Client: The target is a NIPSNAP family containing protein from an Actinomycetes bacterium, possibly a single domain, and the design is an 88-residue minibinder. How does it sit?

Target sequence: MKTTQLRRYEIQPGAMDAFVEWFSGPLVTARTAHGFHPESAFVDSRENLFFWVVSHEGAEDEFLAAEKIYEESAERALAFESYPGTITAKQASIVRPIPV

Starting design: SLFRQVMEEDAEIRKFIHGNSAKLKRFFEANPGASLGADPAAAAGVSEAERAAAAELRSLLRDYLSKMSEAEREEFTEQLVEFLKNGD

In silico complex, binder last:
């Protein structure tokens, strides 16, 4: 069983390339170390939006527990040392993927 | 909103909030009625590190907070707490 989350960030105009470089390296490394798997990621350059889908094995309570451990982890702290300060707003939702 | 305006204008504040998100989240969870207008040094039920993170954020926000009413500071704090709950 797998829990899936959709995340939406607003990114400071002009900063998307710096954000994507940081996301794809340090952030994904920290998430992966905690069993989180990026499923997809998308840039909307016109609206300065970034979307990504992340999953973790287990039910929702296991996802939330792993997320708390990740948020407090040395791996996350290391990733955020190089964070470019680009996220101005964020939303997250637990979602059910459907076959398409 | 005033929270959204600050987050759009100030990269140092964005970096601080993200770099200290766990500490700030724990501070506001232990003090659910707290406002950034109030002195975090008086807060109970949290570590020194959590009080220090809240105090430093209040210091970074000083000029913004000085222009807000008490109601605006309360709303700002609620929006910060919601931002922290969304994680990263």

Consultant: Every structure and effect on binding here comes from prediction, not laboratory measurement. The binder's second helix lies along the target's P84–I87 loop, with binder H18 against target F80, Y83 and I87. Binder K25 and R26 form salt bridges with target E71 and E72. The first helix reaches target E10 and T88, while the binder's tail, N86 to D88, meets target R7, R31, R76 and K90.

Client: What do the substitutions A22R and K25Y do together?

Consultant: The variant ranks far worse. R22 forms a salt bridge with target E72 but sits near the like charge of target K68, and Y25 gives up lysine's bridge to target E71 without finding another partner. Either could be costly.

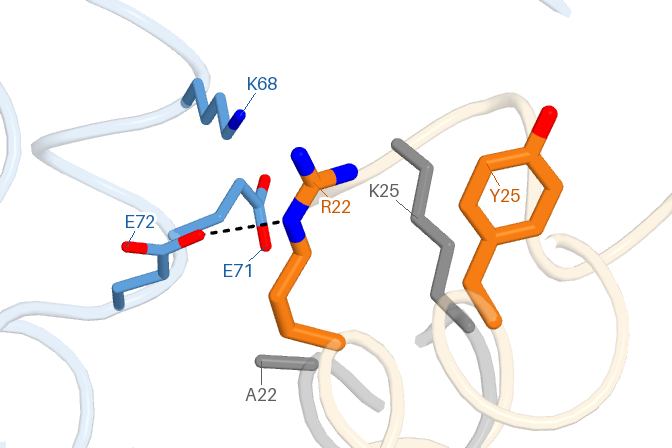
A22R and K25Y by target K68, E71 and E72, with old side chains gray, new ones orange and target residues blue. The close-ups each come from a single predicted structure, whose polar contacts are dashed; some don't hold up in repeat predictions, and the text doesn't count them.

Client: And E8R with H18Y?

Consultant: Predicted binding is much weaker. R8 escapes the repulsion from target E10 and touches target T88. Y18 keeps histidine's ring contacts and reaches target K90, but drops the hydrogen bond to target Y83. The tail also releases target R31. The blame cannot be divided.

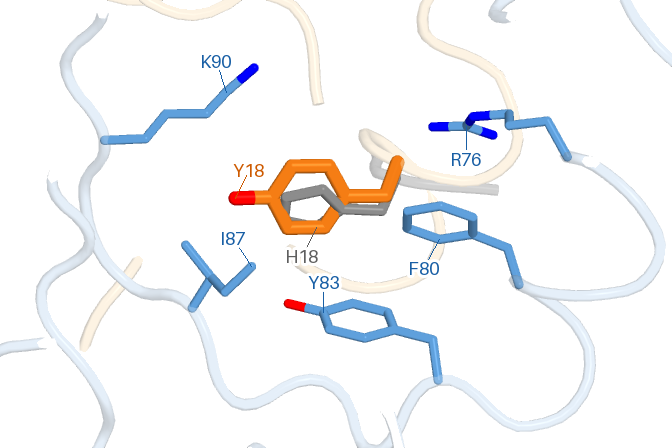
H18Y with target R76, F80, Y83, I87 and K90.

Client: What about R4D in the first helix?

Consultant: It ranks about the same. The salt bridge to target E10 disappears and aspartate makes no lasting contact, so that bridge seems to contribute little.

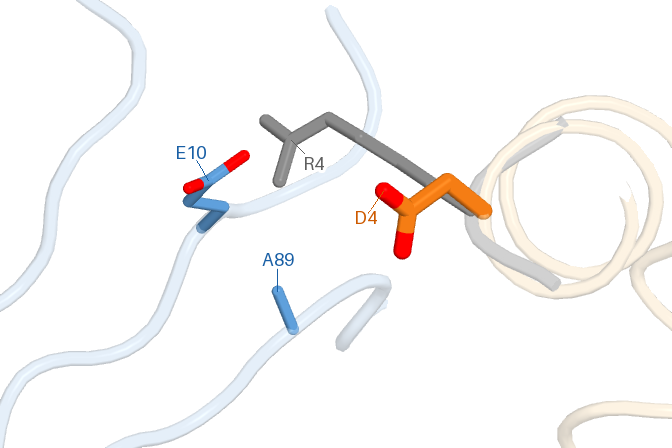
R4D near target E10 and A89.

Client: How does N86S in the tail fare?

Consultant: The ranking hardly moves. Serine retains the backbone hydrogen bond to target R7 and the contact with target K90. Asparagine's bond to the K90 backbone goes, apparently at little cost.

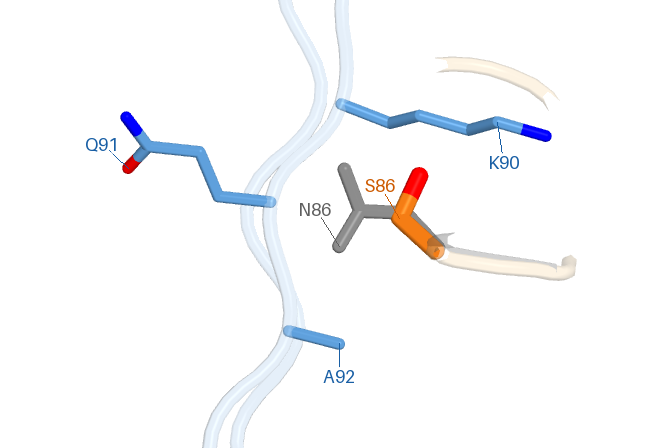
N86S beside target K90, Q91 and A92.

Client: Suppose K15E is combined with G87D?

Consultant: That ranks far lower. K15 originally rests against target P84 and G85, and the G87 backbone bonds to target R7 and K90. With both acids present, the binder cannot be placed reliably, so there are no new contacts to interpret.

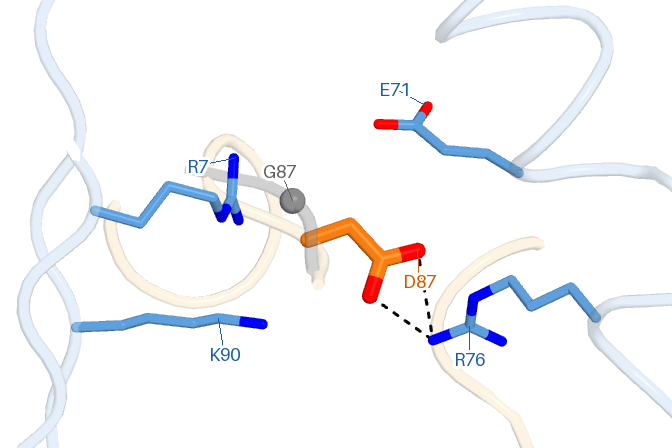
G87D with target R7, E71, R76 and K90.

Client: What happens with N86F?

Consultant: Predicted binding is essentially unchanged. The ring lies against target A92 and the backbone bonds to target K90. Binder D88 trades its salt bridge with target R76 for one with target R7, suggesting an adaptable tail.

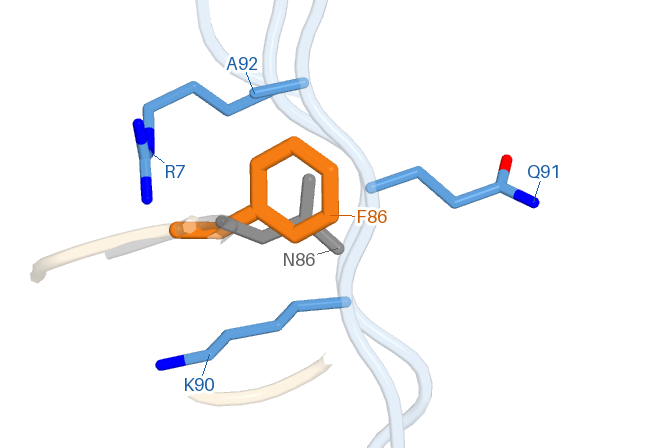
N86F among target R7, K90, Q91 and A92.

Client: And G87Y, next door?

Consultant: This variant ranks worse. Tyrosine adds contacts with target E67, K68 and E71, but the backbone bond from this position to target K90 is lost, and binder N86 lets go of target R7. The bulky ring may displace the tail.

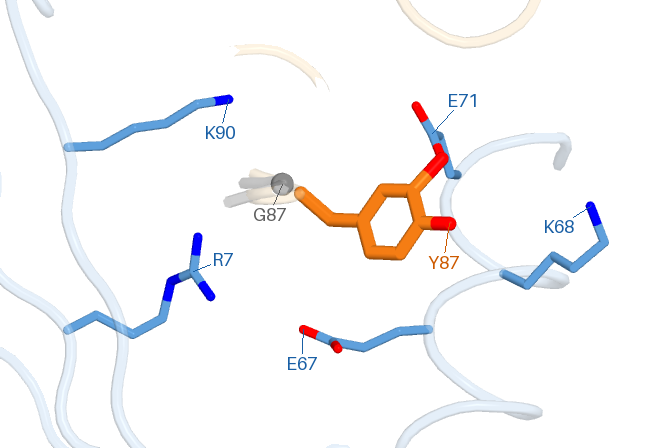
G87Y with target R7, E67, K68, E71 and K90.

Client: How about H18Y paired with K15R?

Consultant: They rank level with the parent sequence. R15 covers target P84 and G85 as lysine does, and Y18 again exchanges the bond to target Y83 for contact with target K90. Tyrosine can evidently be accommodated, which casts suspicion on E8R earlier, though neither is tested alone.

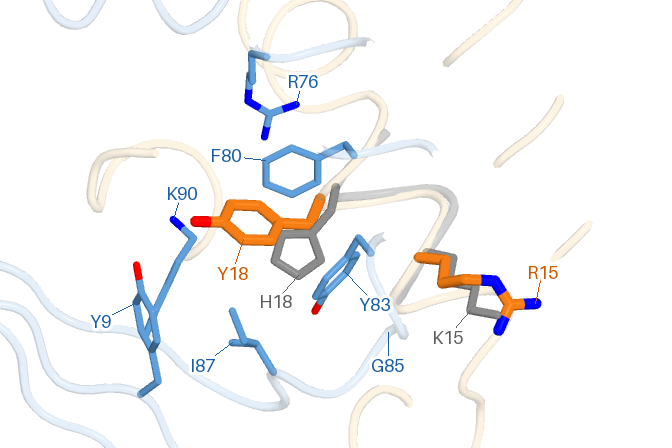
H18Y and K15R with target Y9, R76, F80, Y83, G85, I87 and K90.

Client: And H18Y with K25R?

Consultant: Here predicted binding is weaker. R25 preserves the salt bridge to target E71, and Y18 bonds to target Y9 instead of Y83. Elsewhere, binder K15 loses target P84 and binder D88 loses target F80. A shifted fit may be responsible, but neither substitution can be singled out.

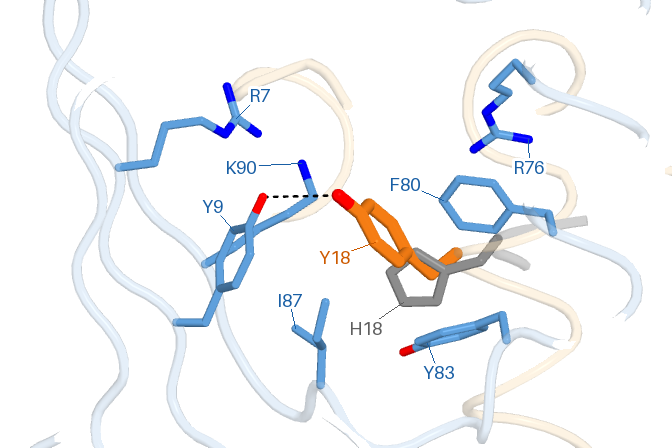
H18Y amid target R7, Y9, R76, F80, Y83, I87 and K90.

Client: What does M7L do?

Consultant: It ranks lower. Both side chains touch target T88, so the contacts do not explain the drop. Perhaps flexible, unbranched methionine fits that surface better.

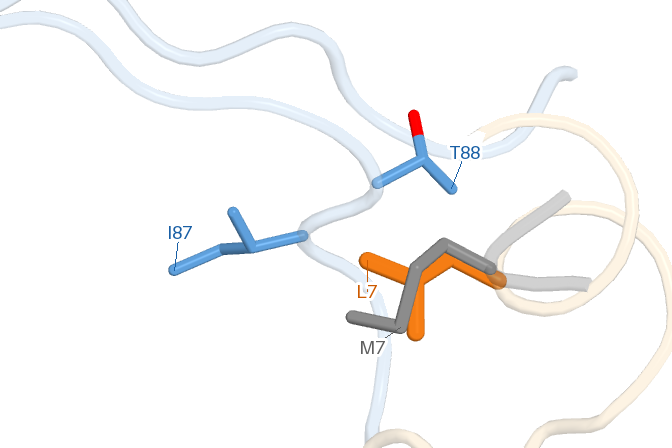
M7L next to target I87 and T88.

Client: What about E8Y plus D88N?

Consultant: The ranking stays much the same. Y8 removes the repulsion from target E10 and meets target P13. N88 gives up the salt bridge to target R76, stays against target F80 and hydrogen-bonds to target Y9 and K90. Position 88 may not need a charge, although the two changes could offset each other.

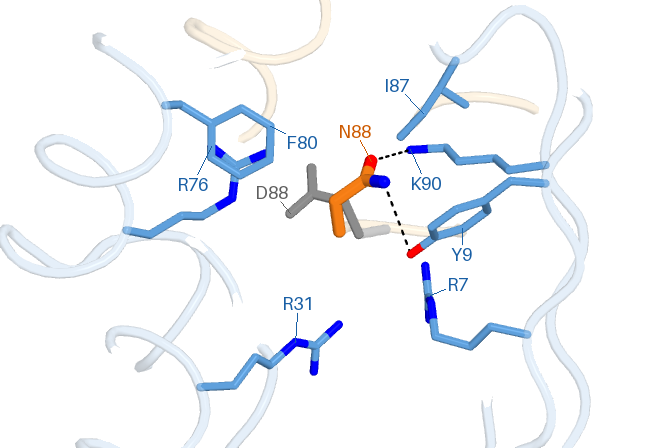
D88N with target R7, Y9, R31, R76, F80, I87 and K90.

Client: And M7Y together with R14L?

Consultant: The pair ranks far worse. Y7 still touches target T88. L14 lies along target G85, T86 and I87 but cannot make arginine's hydrogen bonds to target Q12 and the G85 backbone. Binder H18 also loses its bond to target Y83. Those missing polar anchors are a plausible cause, though M7Y may contribute.

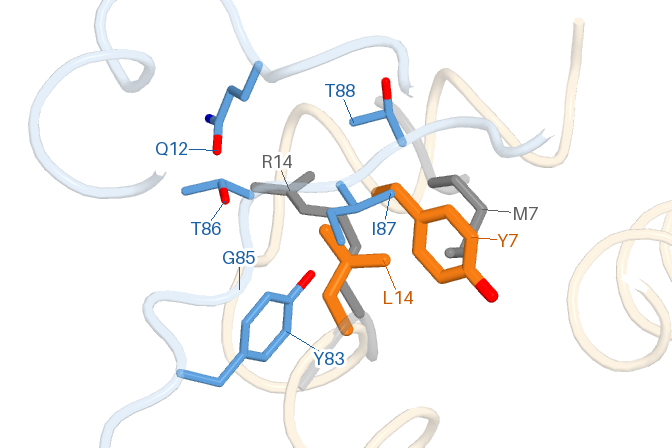
R14L and M7Y with target Q12, Y83 and G85 through T88.

Client: How do M7F and K25F compare?

Consultant: Predicted binding is weaker than for the parent sequence. F7 maintains contact with target T88, whereas F25 abandons the salt bridge to target E71 and finds no steady replacement. Binder D88 also moves near that acid, a possible repulsion.

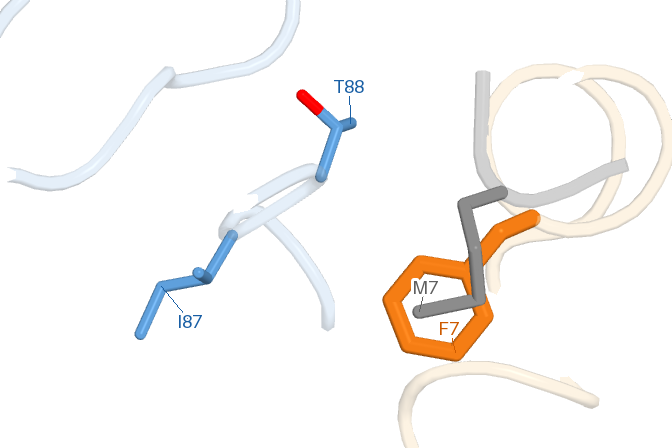
M7F beside target I87 and T88.

Client: What does G87P give?

Consultant: It ranks higher and becomes the parent sequence. Proline keeps the backbone bond to target R7, loses the one to target K90 and nestles against target E67 and E71. Binder S21 and A22 now engage E71 too, while binder M7 leaves target T88. Tyrosine makes similar contacts yet ranks worse, so proline's compact, backbone-stiffening ring is probably what helps.

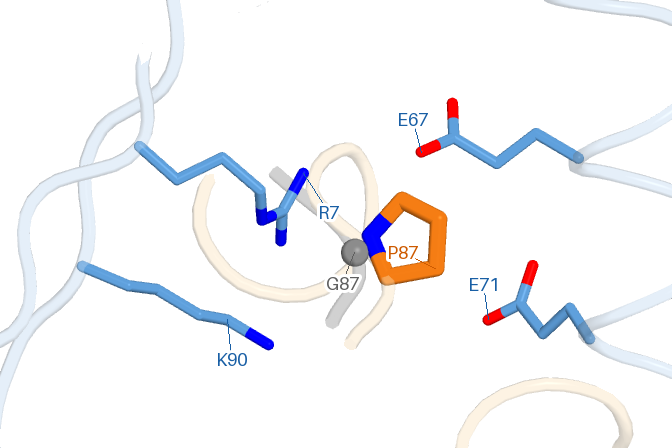
G87P with target R7, E67, E71 and K90.

Client: On that background, what about A11V and D88V?

Consultant: Predicted binding is stronger, and both substitutions are carried forward. V11 rests against target G85, which alanine only grazes. In the proline design, D88 forms salt bridges with target R7 and K90. Valine gives these up and settles among target Y9, W22, L27, F80, I87 and K90, with backbone bonds to target Y70 and R76. Filling this largely hydrophobic pocket is an attractive explanation, but V11 may share the credit.

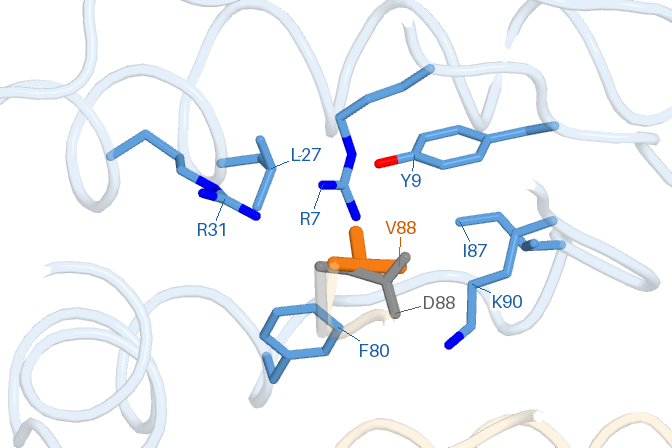
D88V among target R7, Y9, L27, R31, F80, I87 and K90.

Client: What follows from F83L with P87T?

Consultant: The variant ties, more or less, with the new parent sequence. L83 holds target K90 as phenylalanine does. T87 retains proline's contacts and adds hydrogen bonds to target E71 and R76, but binder V88 slips away from target L27. The gains and losses may cancel.

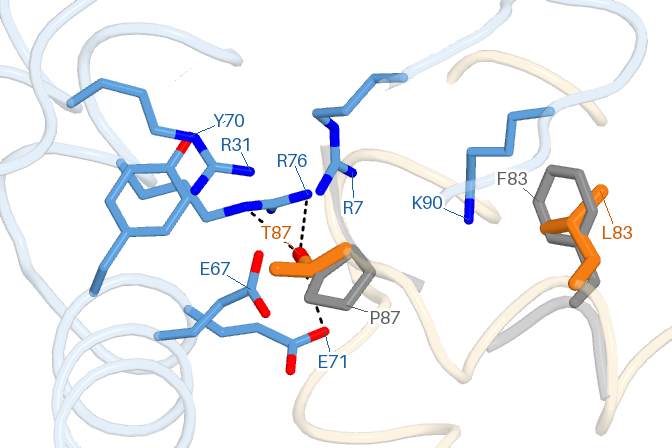
P87T and F83L with target R7, R31, E67, Y70, E71, R76 and K90.

Client: And N86F in this setting?

Consultant: It again ranks about the same. The ring spreads over target K90, Q91 and A92, perhaps compensating for asparagine's lost hydrogen bond to target R7.

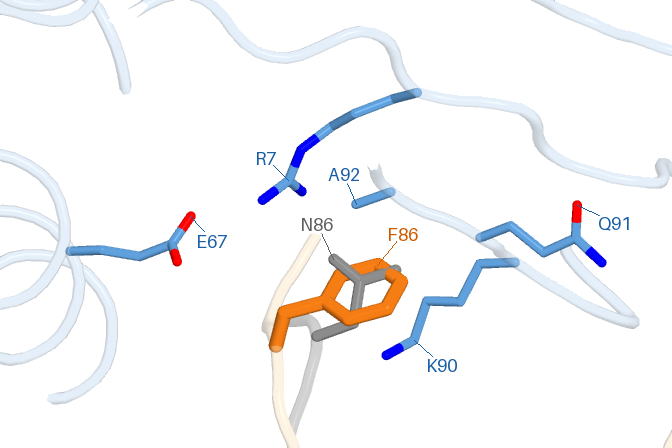
N86F near target R7, E67, K90, Q91 and A92.

Client: What about P87L?

Consultant: It ranks far lower. Leucine keeps the backbone bonds to target R7 and R31 and still touches target E71, but loses target E67. Binder S21 also stops bonding to E71, and binder N86 to R7. A larger, more flexible residue probably unsettles the tail.

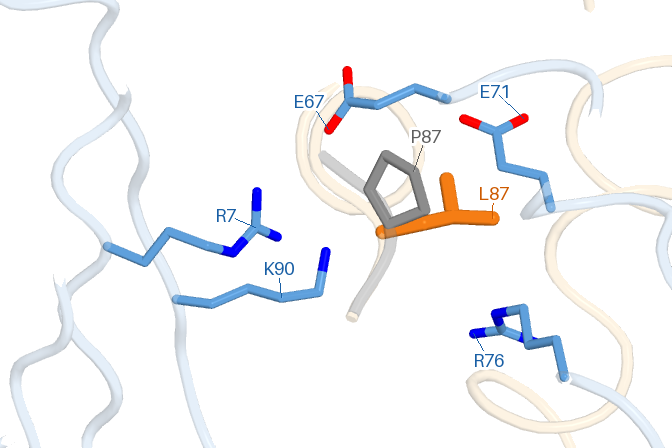
P87L with target R7, E67, E71, R76 and K90.

Client: Which design is best overall?

Consultant: The one carrying A11V, G87P and D88V. It ranks far better than the start, and its interface is predicted with confidence.

Final sequence: SLFRQVMEEDVEIRKFIHGNSAKLKRFFEANPGASLGADPAAAAGVSEAERAAAAELRSLLRDYLSKMSEAEREEFTEQLVEFLKNPV

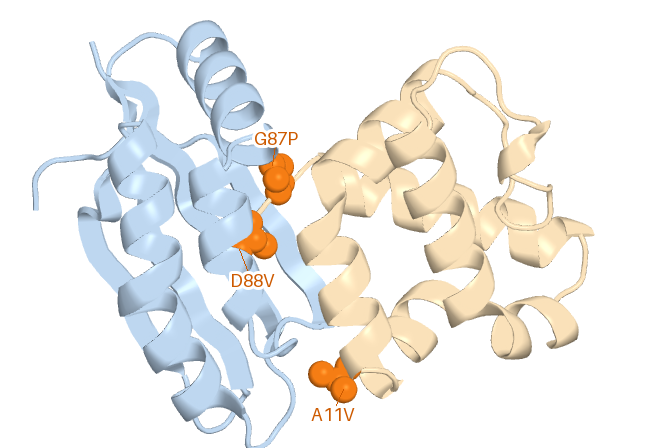
The final complex, with the target pale blue, the binder pale orange and side chains that differ from the start as orange spheres.

Client: So what does this target want from a binder?

Consultant: The predictions favor an interface carried by the second helix and the tail. At binder position 87 they favor compact proline against target E67 and E71, with threonine tolerated alongside F83L. They also favor, as a pair, valine at 88 in the pocket around target W22, L27 and F80 and valine at 11 against target G85.

The best design retains binder R14 for hydrogen bonds to the target's Q12 and G85, K15 over target P84, a ring at 18 against target F80 and Y83, and positive charges at 25 and 26 facing target E71 and E72. Support for these is indirect, since none is changed alone. Binder positions 4 and 86 appear permissive.

The predictions argue against leucine or tyrosine at binder position 87, and against replacing M7 while it touches target T88. Combinations that remove R14, put an aromatic ring at 25, add arginine at 8 or place acids at both 15 and 87 also rank poorly.